Editing a minibinder against a DUF559 protein

The target is a DUF559 domain-containing protein from Pseudolysinimonas.

Target sequence: MGGALDLPDLVAVADFLIHRRRRLASAADLGQRLGVGDRISRSRLLTPALELADDRSESRPESRLRVCCVRAGLPTPAANYEVTDVVTGRGFRLDLAWAELMFAIEYQGDHHRTAEQWRRDMTRREQLRLAGWTILELNADDLRDVDALIQRIRSAIAR

Starting binder: SDAMKRRQHRMLRFILQIILRMLAEDPPGQSQAMKALLTQMASIIRQLLRVIQPGDDSKPAEVRALTRQFRATFRQMKIADRREQEEAARRQ

Predicted structure:
């Protein structure tokens, strides 16, 4: 038997799990659409029809970005996604996440960060990167050109 | 090499996160056999993460044994997944 755990083994397992998870999620989503049930998963709360029909209040940049992503035909991201680093047990909360792609968007609101806050943010970002996440940090300027931003997201997701 | 071990760690952590999420979600159609195999794979991955360390080649037999368990568990997962799909097809 081959000795070392190699990358093809790891890629095969990851691909299997991603494909299976998508298959099971699609079956569950179809059942929800046909049923009367009101228990909506975080992913279903981000569906275009439900998001647009339920609430017209634009209160947060993250909510606006989520709608823009869905209208652009990107996969539906989960909002306020919780992830645990399986090595350290440390938990993180991501503003918008495509968990199957390990890609997330975090909105940097005001720029009122102390030097210590900045250092903690850098440490957090590095910990997420080491855990396999790609994080796209956005500010108010990035939201001025939504088309360019959507193309950056598409490129990251297509990888 | 240390670079290869870092890539292995990144991929193992990614796989483990998907497994833990699927166990927590417990979606319709996920069998008890698959839940047991996902739990077993998570345990194997945690052990692999502990023994594959940059600058430490002292445990090659343990890495090989865990790698064999990883591969065997994956084969069993593929079988369980096929049975799940056959059951879903019968319900149509």
């Amino acid at each position: 038997m081959g000795g070392a755990l190699d990358l093809p083994d790891l890629v095969a397992v990851a691909d299997f799990l991603i494909h299976r998870r998508r298959r099971l999620a699609s079956a569950a989503d179809l059942g929800q659409r046909l049923g009367v049930g009101d228990r909506i998963s975080r992913s279903r709360l981000l569906t275009p029809a439900l998001e647009l029909a339920d609430d017209r209040s634009e209160s947060r940049p993250e909510s606006r970005l989520r709608v823009c992503c869905v209208r652009a035909g990107l996969p539906t991201p989960a909002a306020n996604y919780e992830v645990t680093d399986v090595v350290t047990g440390r938990g993180f909360r991501l503003d918008l996440a495509w968990a199957e792609l390990m890609f997330a968007i975090e909105y940097q609101g005001d720029h009122h960060r102390t030097a210590e806050q900045w250092r903690r943010d850098m440490t957090r970002r590095e910990q997420l990167r080491l855990a396999g996440w790609t994080i796209l940090e956005l500010n108010a300027d990035d939201l001025r050109d939504v088309d360019a931003l959507i193309q950056r997201i598409r490129s990251a997701i297509a990888r | 090499s240390d670079a290869m071990k870092r890539r292995q760690h990144r991929m193992l952590r990614f796989i483990l996160q998907i497994i833990l999420r699927m166990l927590a979600e417990d979606p319709p159609g996920q069998s008890q056999a698959m839940k047991a195999l996902l739990t077993q794979m998570a345990s194997i991955i945690r052990q692999l993460l502990r023994v594959i360390q940059p600058g430490d080649d002292s445990k090659p037999a343990e890495v090989r044994a865990l790698t064999r368990q990883f591969r065997a568990t994956f084969r069993q997962m593929k079988i369980a997944d096929r049975r799940e799909q056959e059951e879903a097809a019968r319900r149509q």

Every structure and binding outcome here comes from computation, and none has been measured.

1. Q: Do valine in place of Leu12, asparagine in place of Gln17 and valine in place of Phe70 improve, impair or maintain binding? A: They likely impair it. In the parent sequence, here the starting binder, Leu12 and Phe70 both rest against the target's Leu5 and Leu10. The shorter valines largely let go of this hydrophobic patch, which probably outweighs a new hydrogen bond from Asn17 to the backbone of target Val86.

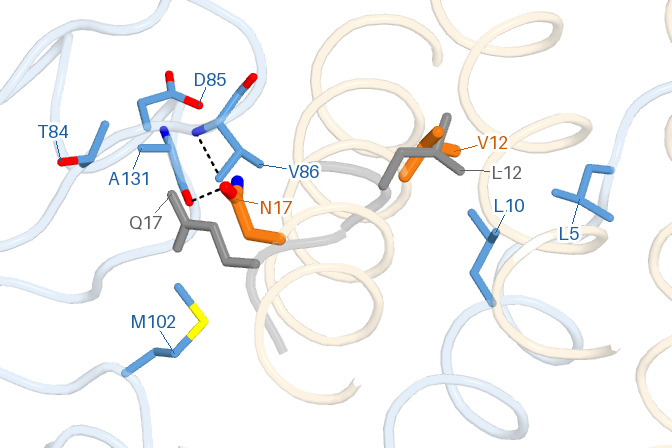
Asparagine in place of Gln17 and valine in place of Leu12 near target Leu5, Leu10 and Val86, with old side chains gray, new ones orange and target residues blue. These views use one predicted model apiece and draw its polar contacts as dashes; only those that persist from model to model count as bonds in the text.

2. Q: Do methionine in place of Arg13, alanine in place of Pro28 and aspartate in place of Glu84 affect binding? A: Not appreciably, by prediction, so the parent sequence stays. Binder positions 13 and 28 have little contact either way. In a shifted pose, the shorter Asp84 keeps the salt bridge to target Arg20 but loses the one to Arg23, which suggests that link is dispensable.

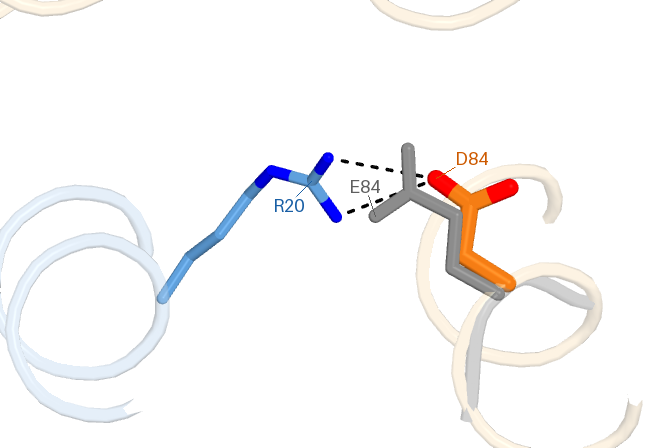
Aspartate in place of Glu84 beside target Arg20, with the old binder laid onto the new pose.

3. Q: With methionine in place of Arg13, glutamate in place of Met22 and tyrosine in place of Glu25, does the binder hold on any differently? A: Yes, its predicted hold loosens. Glu22 forms salt bridges with the target's Arg20 and Arg21, where methionine had packed, while Tyr25 gives up the bridge to Arg21 and the pose moves. Burying a charge costs water contacts, so the new pairing may not repay the lost packing.

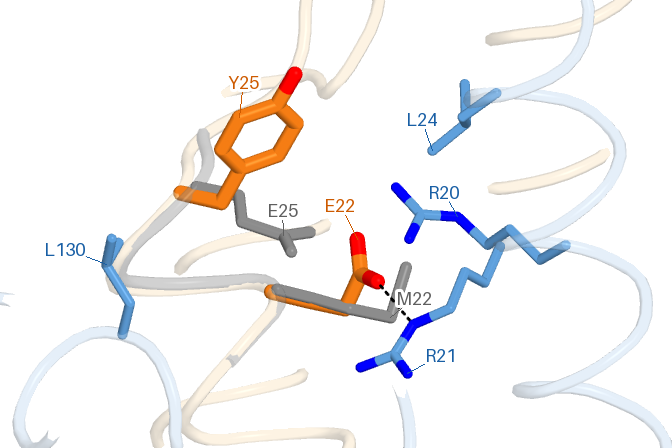
Glutamate in place of Met22 and tyrosine in place of Glu25 near target Arg20 and Arg21, with the old binder laid onto the new pose.

4. Q: Is there any benefit from tryptophan in place of Arg7, tyrosine in place of Met11, tyrosine in place of Gln17 and tryptophan in place of Glu25? A: Neither benefit nor harm is predicted. Tyr11 adds contact with target Leu7, Tyr17 with Leu101, and Trp25 trades its salt bridge for Leu24 and Ala25. But the binder shifts, and its Met22 and Leu48 lose contacts, so gains and losses may cancel. The edits are dropped.

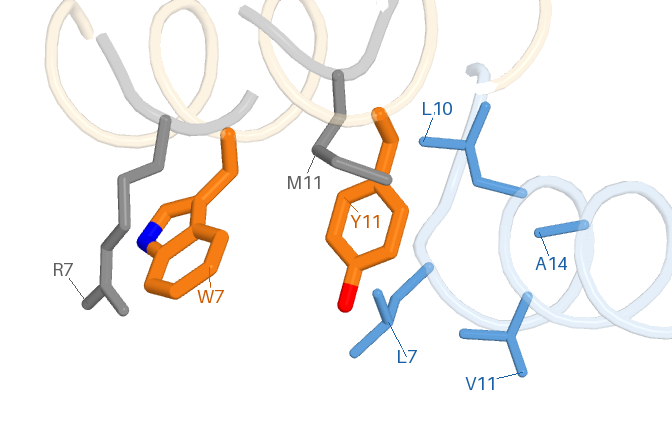
Tyrosine in place of Met11 and tryptophan in place of Arg7 near target Leu7, Leu10 and Val11.

5. Q: Do glutamate in place of Arg7, glutamate in place of Phe14, phenylalanine in place of Leu16 and threonine in place of Val63 strengthen binding? A: No, predicted binding stays roughly level, and the parent sequence stands. Position 14 exchanges packing on the target's Ala14 and Ile18 for a salt bridge to Arg66, and Glu7 hydrogen-bonds to target Thr76. These polar links, made in an altered pose, may compensate for the missing ring.

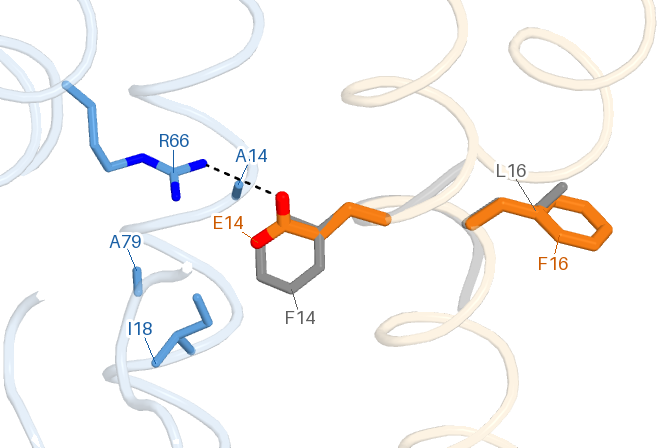
Glutamate in place of Phe14 and phenylalanine in place of Leu16, with target Ala14, Ile18 and Arg66 and the old binder laid onto the new pose.

6. Q: Do lysine in place of Arg7, phenylalanine in place of Ile15 and lysine in place of Glu25 improve, impair or maintain binding? A: They likely maintain it, and are not kept. Phe15 covers the same target residues as isoleucine, Leu10, Val13 and Ala14, and also reaches Leu17. Against that, Lys25 cannot pair with target Arg21, and the binder's Met11, Leu48 and Phe70 each lose some packing as the pose adjusts.

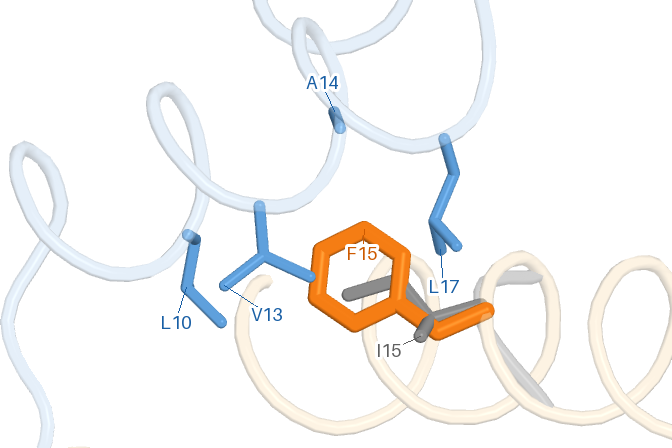
Phenylalanine in place of Ile15 with target Leu10, Val13, Ala14 and Leu17, the old binder laid onto the new pose.

7. Q: Do alanine in place of Arg7, histidine in place of Arg10, tyrosine in place of Leu12 and valine in place of Ile15 affect binding? A: They seem to: predicted binding weakens. Val15 retains only target Ala14, losing Leu10 and Val13, and Tyr12 leaves target Leu5. The binder repositions, and its Arg71 loses a hydrogen bond to the backbone of target Ala4. Thinner hydrophobic coverage is a plausible cause.

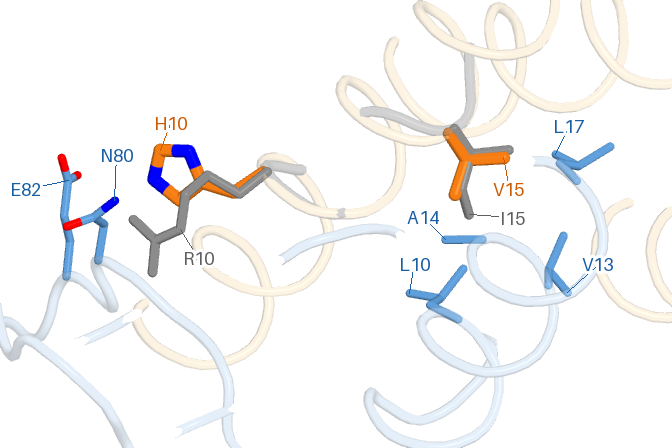
Valine in place of Ile15 and histidine in place of Arg10, with target Leu10, Val13 and Ala14 and the old binder laid onto the new pose.

8. Q: With methionine in place of Phe14, tyrosine in place of Met22, glutamine in place of Met34 and tryptophan in place of Gln85, does the hold change? A: Yes, it is predicted to be far weaker. Met14 abandons the target's Ala14 and Ile18 for Met102, and Tyr22 leaves Arg20 while gaining backbone hydrogen bonds to Leu17 and Arg21. Gln34 and Trp85 keep their partners, but binder Arg71 again loses target Ala4. These changes don't fully explain so large a drop.

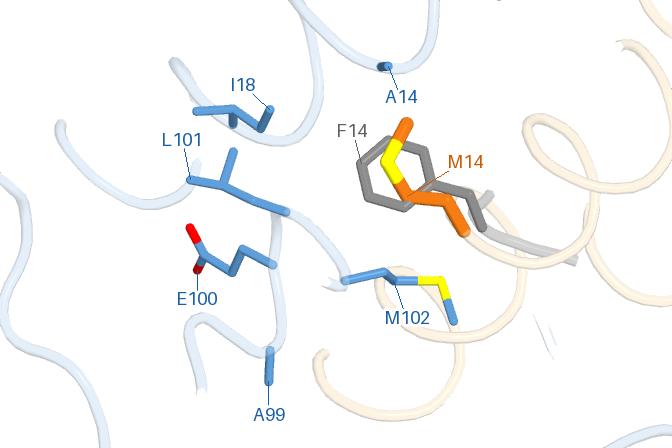
Methionine in place of Phe14 near target Ala14, Ile18 and Met102.

9. Q: Is there any benefit from leucine in place of Gln8, glutamine in place of Arg21 and glutamate in place of Val63? A: Yes, a predicted one, and this variant becomes the parent sequence. The binder's Arg21 had sat close to the target's own Arg21, and neutral glutamine replaces that likely repulsion with a hydrogen bond, also touching target Pro75. Leu8 trades a backbone hydrogen bond for wider packing on target Asp6, Leu7 and Leu10, while Glu63 only grazes the surface. In the new pose, binder Phe14 reaches target Leu74 and Leu101. No edit can take sole credit.

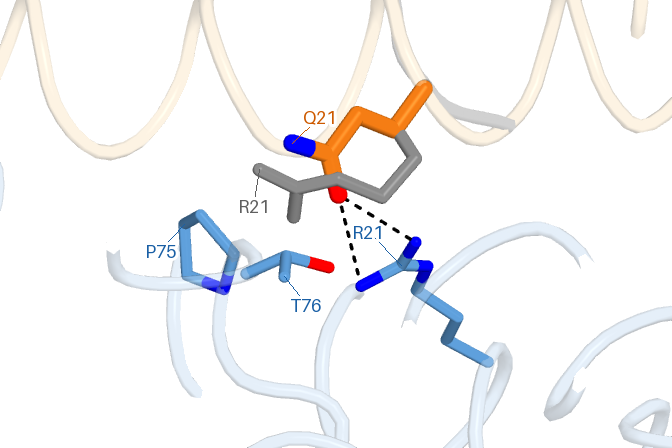
Glutamine in place of Arg21 with target Arg21, Pro75 and Thr76, the old binder laid onto the new pose.

10. Q: Do asparagine in place of Gln17, leucine in place of Phe70 and arginine in place of Gln85 strengthen binding? A: No, the computed binding gets weaker. Leu70 only brushes the target's Leu5, Leu10 and Val13, which the aromatic ring had covered. The shorter Asn17 loses target Glu100, and Arg85 puts a positive charge beside target Arg23. Any of these could contribute.

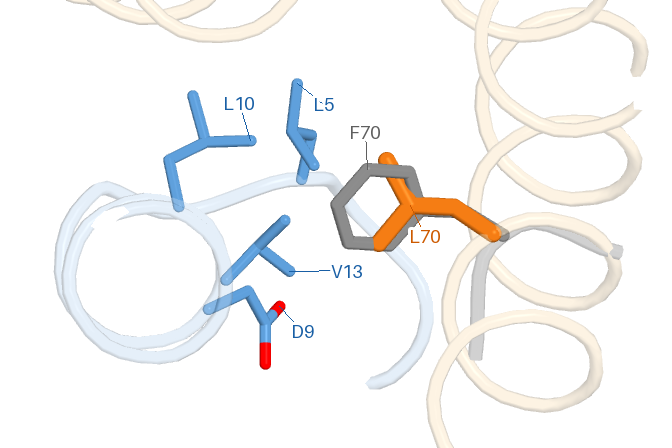
Leucine in place of Phe70 near target Leu5, Leu10 and Val13.

11. Q: Do methionine in place of Leu12, methionine in place of Gln30, valine in place of Ala80 and aspartate in place of Glu84 improve, impair or maintain binding? A: They likely improve it, and all are carried into the parent sequence. Met12 lies on target Leu5 and Leu10 just as leucine did, and Val80 makes no lasting contact. Met30 and Asp84 give up polar links to target Arg20, and binder Gln21 loses its hydrogen bond to target Arg21. Flexible methionine may fit more snugly, but the contacts don't explain the gain.

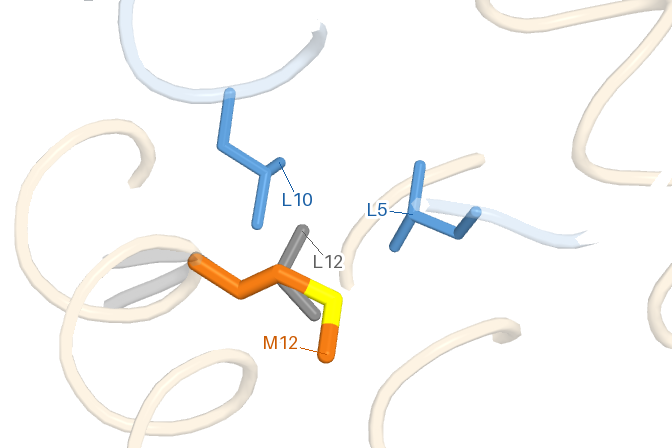
Methionine in place of Leu12 against target Leu5 and Leu10.

12. Q: Do alanine in place of Glu25, aspartate in place of Thr67 and tyrosine in place of Phe70 affect binding? A: They seem to: predicted binding falls sharply, and no reliable pose emerges. In the parent sequence, Glu25 bridges to the target's Arg21 and Arg33, Thr67 hydrogen-bonds to the backbone of Leu5, and Phe70 sits among Leu5, Asp9, Leu10 and Val13. Alanine cannot form those bridges, and a new charge and hydroxyl may suit the mostly greasy patch poorly.

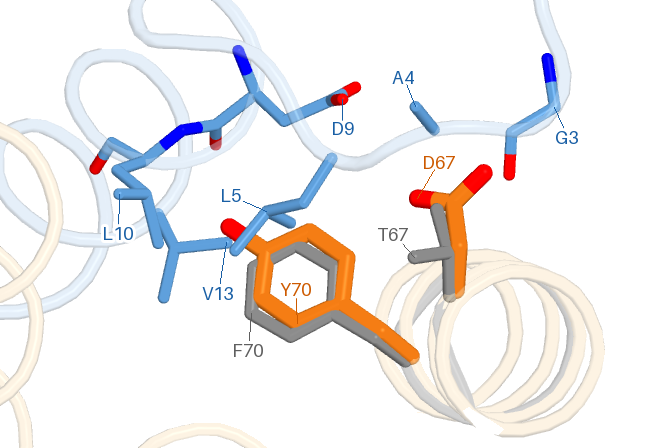
Tyrosine in place of Phe70 and aspartate in place of Thr67 near target Leu5, Asp9 and Val13, with the variant laid onto the earlier pose.

13. Q: With leucine in place of Met12, asparagine in place of Gln17 and arginine in place of Gln85, does the binder hold on differently? A: Yes, its modelled grip weakens. Leu12 keeps the same partners, but Asn17 again falls short of target Glu100, and Arg85 again faces target Arg23. That pair also appears in variant 10, which makes it suspect, though neither edit is tested alone.

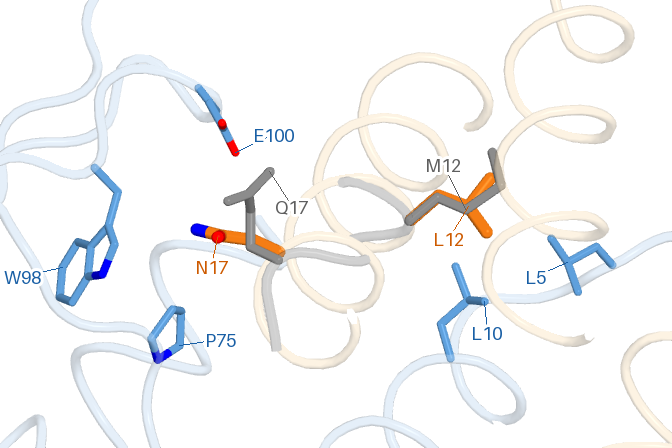
Leucine in place of Met12 and asparagine in place of Gln17, with target Leu5, Leu10, Pro75 and Glu100.

14. Q: Is there any benefit from aspartate in place of Glu63, tyrosine in place of Arg64 and leucine in place of Arg71? A: None; they are predicted to be a serious liability. Asp63 remains marginal, and Tyr64 moves from target Gly3 to Ala4. Leu71 still touches target Asp9 but cannot supply arginine's salt bridge or its hydrogen bond to the Ala4 backbone, probably the main loss. As the pose shifts, binder Arg7 also lets go of target Ala158 and Arg159.

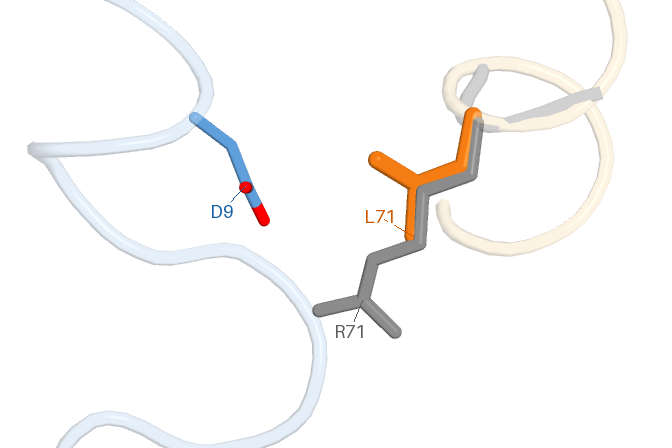
Leucine in place of Arg71 beside target Asp9, with the old binder laid onto the new pose.

15. Q: Do tyrosine in place of Phe14, alanine in place of Ile15 and aspartate in place of Glu25 strengthen binding? A: No, predicted binding is far weaker, and the variant cannot be placed with confidence. The parent's Phe14 nestles among the target's Ala14, Ile18, Leu74, Pro75, Leu101 and Ile157, where a hydroxyl may be hard to bury. Alanine likely leaves a gap over target Leu10 and Val13, and Asp25 has less reach toward the target's arginines.

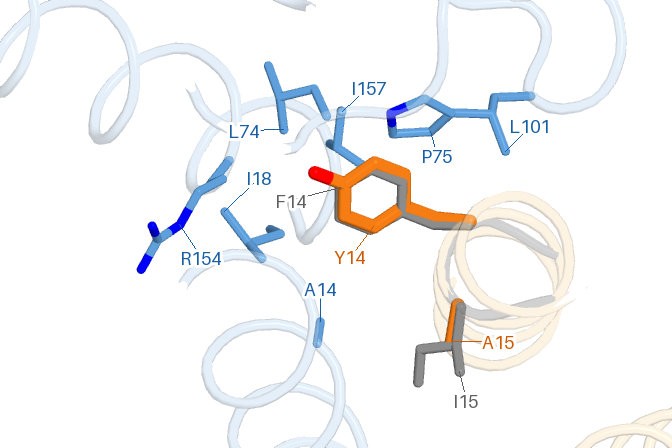
Tyrosine in place of Phe14 and alanine in place of Ile15 near target Ala14, Ile18, Leu74 and Ile157, with the variant laid onto the earlier pose.

16. Q: Do methionine in place of Leu8, serine in place of Arg10 and glutamate in place of Gln85 improve, impair or maintain binding? A: They likely impair it severely. The binder's Arg10 had packed on target Leu101 and Ile157 and hydrogen-bonded to Thr134 and the Ile157 backbone; little serine does none of this. Met8 swaps target Leu7 for Leu5, and Glu85 hardly meets target Arg23 despite its opposite charge. The pose shifts and binder Arg7 detaches, suggesting a lost anchor at the target's C-terminal end.

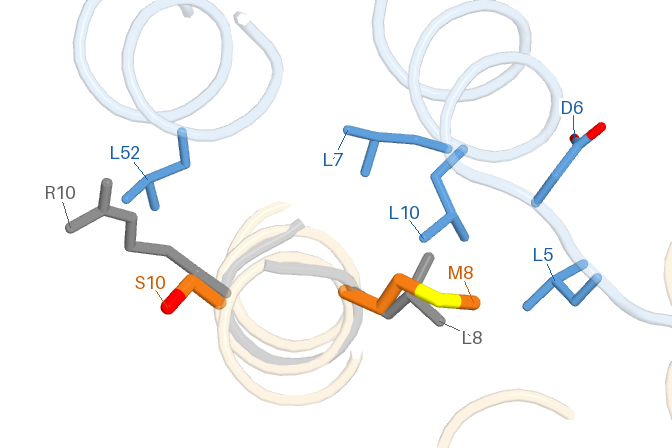
Methionine in place of Leu8 and serine in place of Arg10, with target Leu5, Leu7 and Leu10 and the old binder laid onto the new pose.

The best design is variant 11, which also carries the edits of variant 9. It has a confidently modelled interface and is predicted to bind far better than the starting binder.

Final binder: SDAMKRRLHRMMRFILQIILQMLAEDPPGMSQAMKALLTQMASIIRQLLRVIQPGDDSKPAEERALTRQFRATFRQMKIVDRRDQEEAARRQ

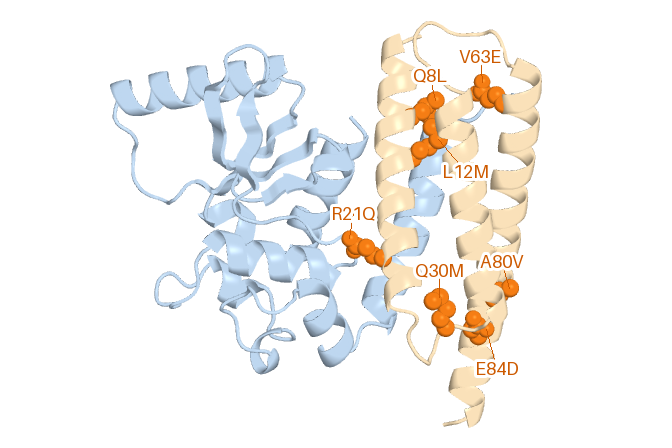
The final complex, with the target pale blue, the binder pale orange and side chains that differ from the start as orange spheres.

So what does this target want? Edits always come in groups, so the roles of single residues are inferred. The predictions favor broad hydrophobic coverage of the target's stretch from Leu5 to Ile18, supplied by the binder's Leu8, Met11, Met12, Ile15 and Phe74, with phenylalanine at 14 and 70. Position 14 accepts glutamate in an early variant, but in the final pose its ring fills a nonpolar pocket. Binder Met22 extends the packing to target Arg20 and Arg21.

Around that core, the predictions favor long polar side chains on the binder: Arg71 for target Asp9, Arg7 and Arg10 for the target's C-terminal end, and Gln17 for Pro75 and Glu100. Facing the target's arginines, they favor neutral glutamine at 21 and 85 and acids at 25 and 81, while salt bridges from 84 appear optional. They disfavor shrinking the side chains at 12, 15 or 70, adding polar groups to the core, removing Arg10 or Arg71 from the final design, and setting arginine against arginine.